Designing a nanobody against plastocyanin

This site on a Desulfovibrionaceae plastocyanin poses a mixed chemical problem: an exposed strand edge offers backbone hydrogen bonds, while hydrophobic and acidic side chains lie close together around it. The structures and binding effects described here are computed predictions, not measurements.

Target: MSSFTEADLPVDVHHGEMITLADGTTVRFESNGEAKDIMVNDGFAPACTLFPGNDFVVETGDGNYQITCEFGDVMHIKKI

Starting nanobody: EVQLVESGGGLVQAGGSLRLSCVASGITVSESILAWYRQPPGNERDWVATIFRGIKLYADSVKGRFTVSRDNAKNTLYLQMNSLEPEDTATYYCWDPGNKIWGQGTLVTVSS

Numbering is sequential along each chain, without an antibody scheme. In the starting model, binder Lys56, Tyr58 and Asp60 pair backbone to backbone with target Glu59, Val57 and Asp55. Every mutation is on the binder and is made to the working design, meaning the best so far.

The first design combines I33Y in CDR1, where Ile33 rests on target Ala45, with L57I in CDR2, where Leu57 lies against target Phe56 and Val58. If these are applied, predicted binding drops sharply. No reliable pose emerges, so tyrosine's bulk and isoleucine's branching are both suspects.

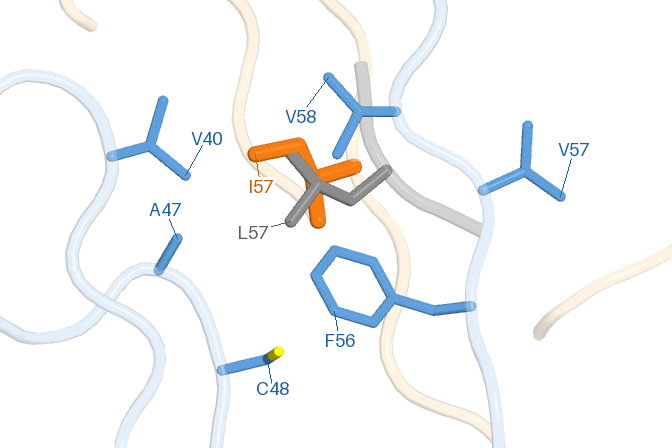
L57I near target Phe56 and Val58, with the old side chain gray, the new orange and target residues blue. Dashes in these pictures mark polar contacts in a single prediction; the text goes by what most predictions agree on, which may be fewer bonds.

Next come I55N and K56F. Binder Ile55 touches target Thr25 and Thr60, while Lys56 bonds through its backbone. The model says the pair likely diminishes binding greatly. It cannot place the binder confidently, perhaps because asparagine gives up a nonpolar contact with the threonines.

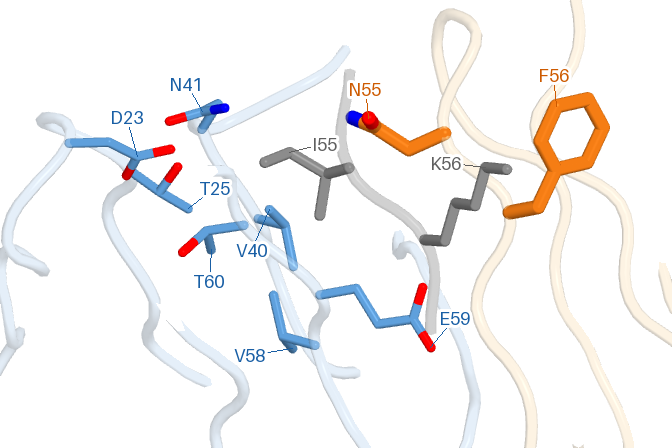
I55N and K56F near target Thr25, Glu59 and Thr60.

T50Y and F52H replace a threonine hydrogen-bonded to the backbone of target Ala47 and a phenylalanine grazing target Val40, Asn41 and Gly43. Following them, modelled binding is badly impaired, with no dependable pose. Tyrosine is probably too long to reproduce threonine's bond.

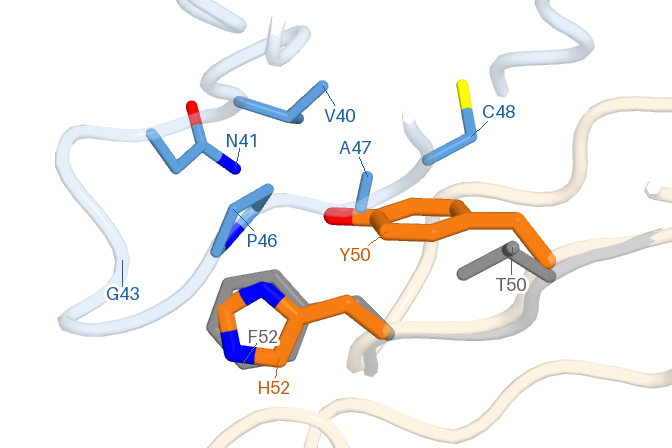
T50Y and F52H overlaid on the working pose, near target Val40 and Ala47.

I55R and L57M change the side chains facing the target's threonines and Phe56. With both applied, binding is expected to fall steeply. The pose is uncertain, but long, flexible chains may fit poorly where compact ones sat.

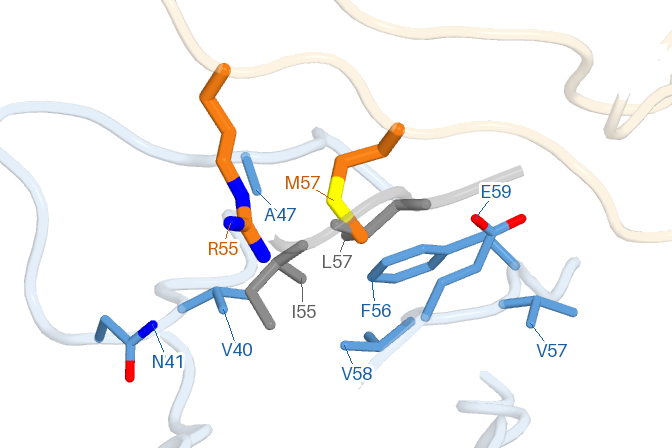
L57M and I55R near target Val40, Phe56 and Val58.

F52V shrinks the residue skimming target Val40, and L57Y enlarges the one against target Phe56 and Val58. According to the model, this likely weakens binding severely. No convincing complex forms, possibly because tyrosine crowds the leucine's space.

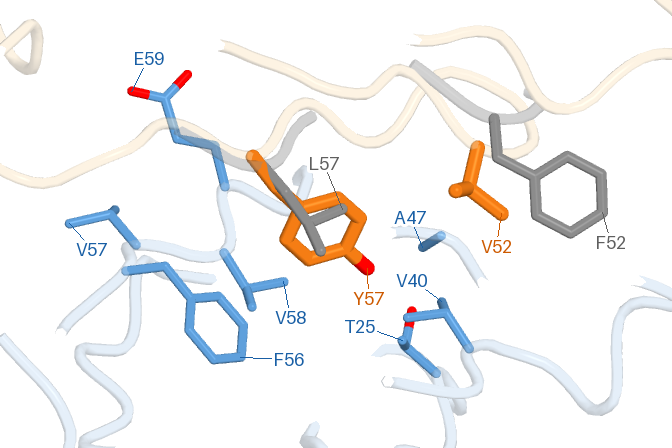
L57Y and F52V overlaid on the working pose, near target Val40 and Phe56.

G54H adds a side chain where glycine brushes target Glu59, and I55Q replaces the isoleucine on target Thr25 and Thr60. Afterward, computed binding is far poorer and the placement unresolved. Polarity at binder position 55 is again a plausible cause.

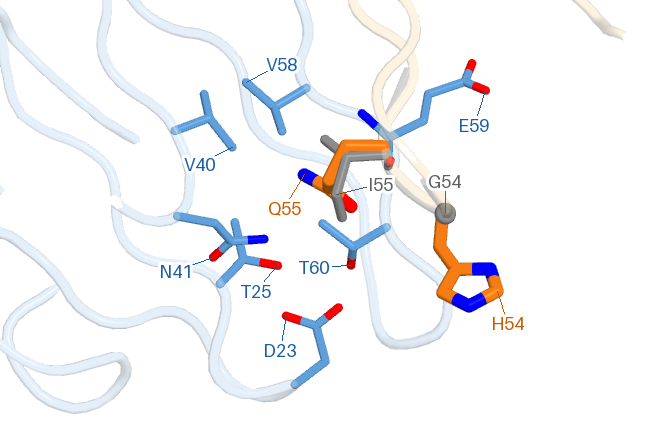
I55Q and G54H overlaid on the working pose, near target Thr25 and Glu59.

K56H alters the backbone partner of target Glu59, and A59P an alanine just reaching target Asp55 and Phe56. If both are made, predicted binding stays about flat, and neither is kept. Histidine preserves the backbone bond, proline remains peripheral, and binder Phe52 settles against target Gly43. The lysine's charge therefore seems dispensable.

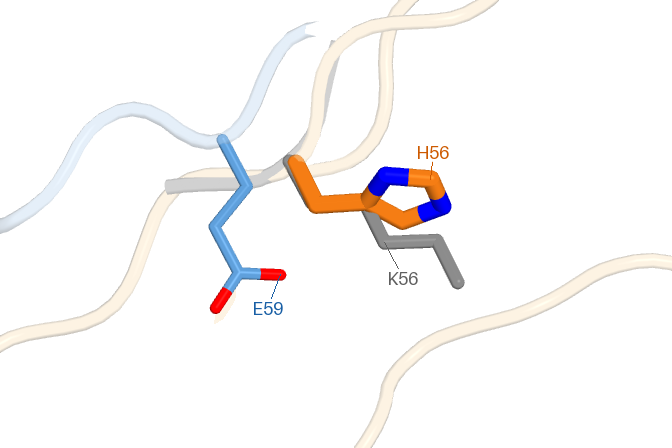
K56H beside target Glu59.

T50N changes the threonine bonded to target Ala47, and Y58H the tyrosine that pairs with target Val57 and leans on Glu59. The model suggests a large loss of binding. Without a trustworthy pose, either a disturbed hydrogen bond or reduced ring packing could be responsible.

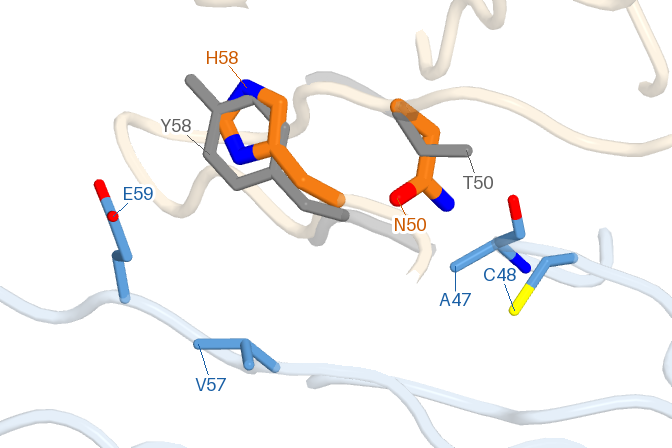
T50N and Y58H overlaid on the working pose, near target Ala47, Val57 and Glu59.

F52L and K56P affect the light contact around target Val40 and the backbone bond to target Glu59. Following them, predicted binding is much impaired and no pose is secure. Proline lacks an amide hydrogen and restricts the backbone, so it may disrupt the pairing that histidine preserves.

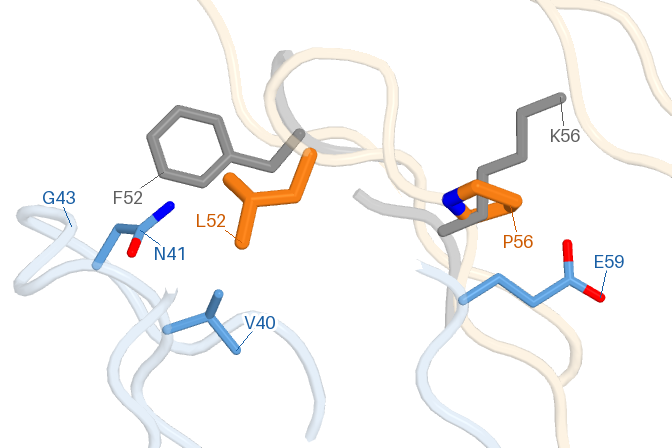
F52L and K56P overlaid on the working pose, near target Val40 and Glu59.

I55R, K56H and Y58I rework the stretch along target Thr25, Glu59 and Val57, while G98I replaces a CDR3 glycine skimming target Phe44 and Ala45. When all are applied, computed binding plunges. There is no firm pose to interpret, though the previously tolerated histidine seems the least likely culprit.

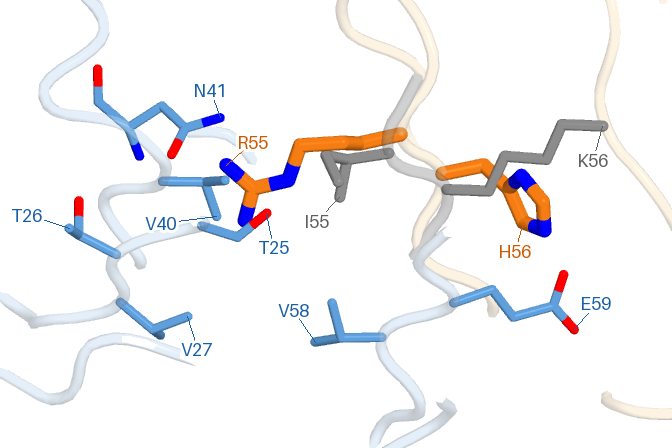
I55R and K56H overlaid on the working pose, near target Thr25 and Glu59.

I33L and I55V replace the isoleucines on target Ala45 and on target Thr25 and Thr60. From what the model says, they likely enhance binding, and this becomes the working design. Leu33 meets target Pro46 and Ala47, Val55 meets target Thr25 and Val40, and binder Phe52 gains contact with target Asn41. Reshaping these side chains while keeping them aliphatic may improve the fit.

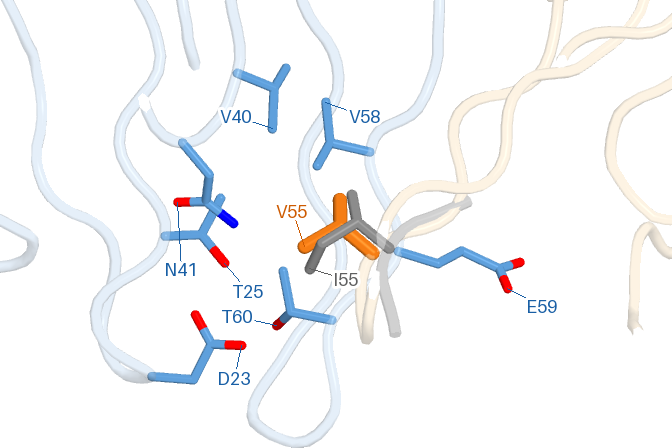
I55V near target Thr25, Val40 and Thr60.

F52S removes the ring now against target Asn41 and Gly43, and P97W replaces the proline on target Ala45. The resulting complex shows far weaker predicted binding. Trp97 covers target Ala45 and Pro46 and bonds to the latter's backbone, but Ser52 holds no lasting contact. Lost nonpolar surface or the cost of accommodating tryptophan may outweigh the gains.

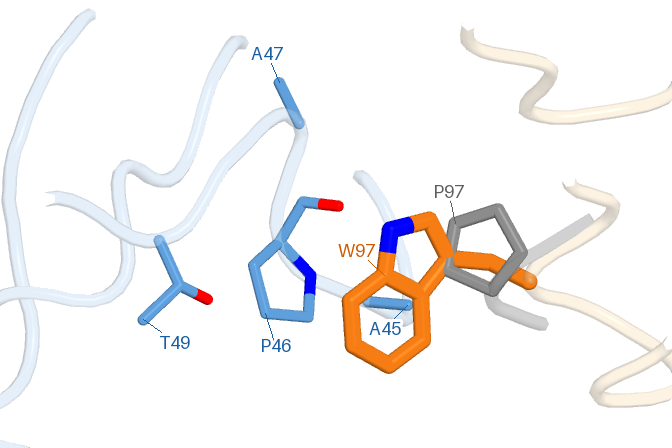
P97W near target Ala45 and Pro46.

F52V removes that same ring, alongside G54N at a glycine grazing target Glu59 and Thr60. With these applied, predicted binding goes up, and both are carried forward. Val52 only brushes target Val40 and Asn54 stays marginal, so the contacts do not explain the gain. The earlier loss with F52V now looks more attributable to L57Y, although the background differs.

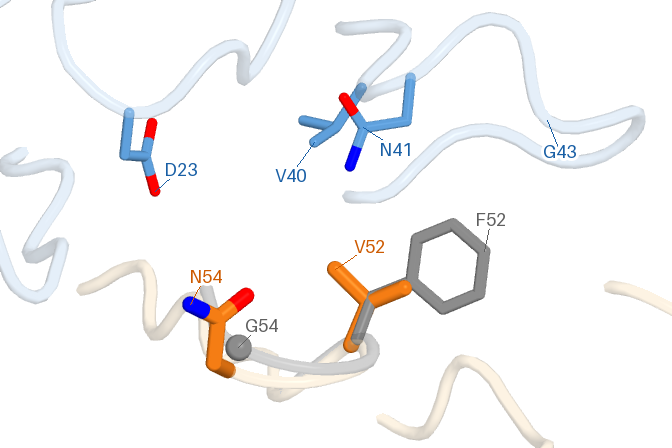
F52V and G54N near target Asp23, Val40 and Asn41.

V55Q replaces the valine currently on target Thr25 and Thr60, and Y58W the tyrosine along target Val57 and Glu59. The model indicates that binding likely suffers heavily. Yet Gln55 hydrogen-bonds to target Thr25 and Asn41, and Trp58 keeps the strand pairing while bonding to target Glu59. Such bonds may not repay the cost of stripping water from polar groups.

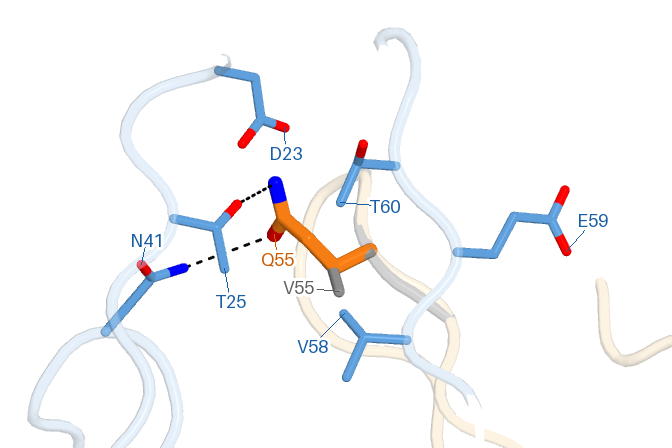
V55Q near target Thr25 and Asn41.

A35S changes an alanine with no stable contact, while V52S, V55R and L57I change residues facing target Val40, Thr25 and Phe56, respectively. Following these, modelled binding is far worse. The binder sits differently, with Ser35 bonded to target Glu70, Ser52 and Arg55 at target His14, and Ile57 on target Gly72. This suggests the original hydrophobic fit is lost.

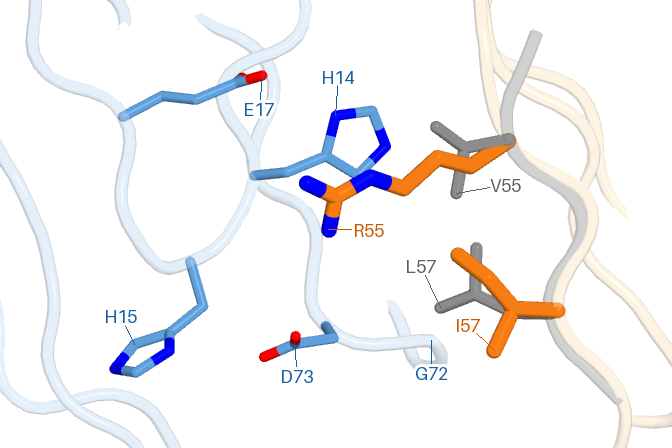
L57I and V55R near target His14 and Gly72, with the working design overlaid on the variant's pose.

L57V shortens the leucine spanning target Val40, Phe56 and Val58, and A59V enlarges the alanine near target Asp55 and Phe56. If they are introduced, binding is predicted to go down. Binder Val57 retains only target Phe56 and binder Val59 adds little, so lost reach is the likely reason.

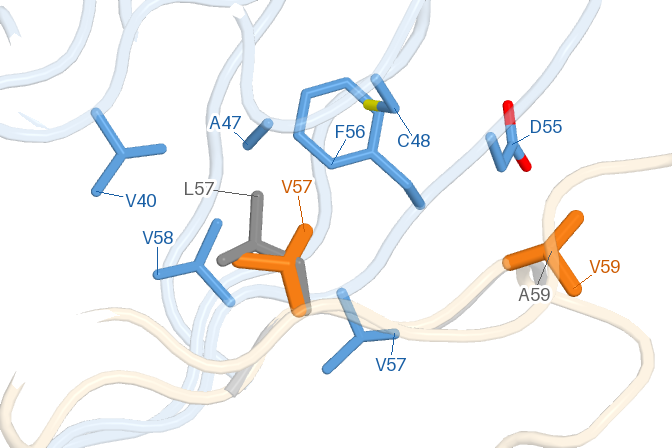
L57V and A59V near target Val40, Asp55, Phe56 and Val58.

L57I changes that same leucine, together with P97D at the proline on target Ala45. By the model's account, they likely reduce binding drastically, leaving no credible pose. Branching nearer the backbone may spoil the leucine's fit, and aspartate would put charge beside a nonpolar loop.

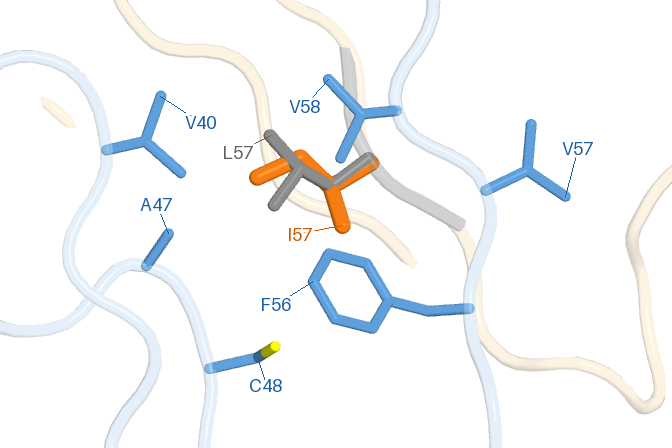
L57I near target Val40, Phe56 and Val58.

S32A and R53E change residues without persistent contacts, while P97A and G98Y change those resting on and grazing target Ala45. Following these, the complex shows improved predicted binding, and all are kept. Glu53 hydrogen-bonds to target Asn41, and Tyr98 lies against target Phe44 and Ala45. Ala97 touches only lightly and Ala32 stays free, while binder Val55 and Leu57 pick up target Val40 and Ala47, respectively. The aromatic contact and the new bond plausibly help, but neither is tested alone.

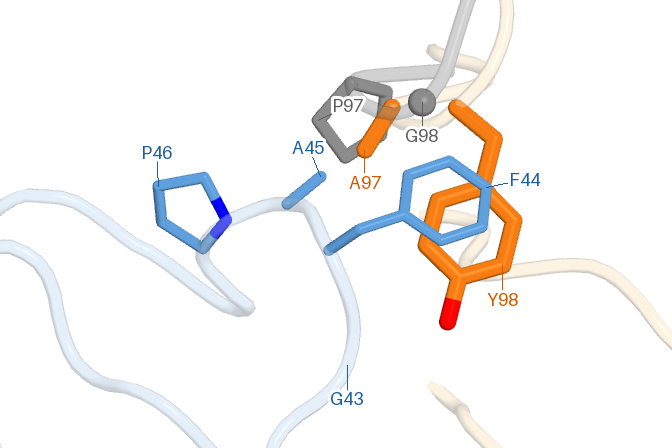
G98Y and P97A near target Phe44, Ala45 and Pro46.

This is the best design overall, predicted to bind far better than the start. It carries S32A, I33L, F52V, R53E, G54N, I55V, P97A and G98Y.

Final nanobody: EVQLVESGGGLVQAGGSLRLSCVASGITVSEALLAWYRQPPGNERDWVATIVENVKLYADSVKGRFTVSRDNAKNTLYLQMNSLEPEDTATYYCWDAYNKIWGQGTLVTVSS

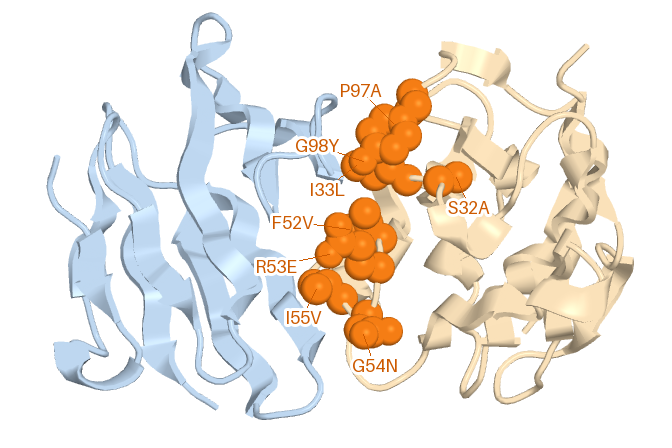
The final complex, with the target pale blue, the binder pale orange and the mutated side chains as orange spheres.

The predictions favor a binder that pairs with the target's strand edge through positions 56, 58 and 60, keeping tyrosine at 58 and accepting lysine or histidine at 56. Beside that pairing, they favor binder Leu57 reaching target Val40, Ala47, Phe56 and Val58, a compact aliphatic residue at 55, and Thr50 bonded to target Ala47. Binder Trp47, never varied, covers target Cys48, Leu50 and Phe56. Around the target's Asn41 to Pro46 loop, the preferred binder combination is Leu33, Val52, Glu53, a small residue at 97 and Tyr98.

The predictions disfavor replacing binder Leu57, even with an isomer, as well as polar residues at 55, proline at 56, serine at 52 and tyrosine at 33 or 50. Because the mutations come in groups, these preferences are inferences, but extra hydrogen bonds alone do not reliably improve predicted binding here.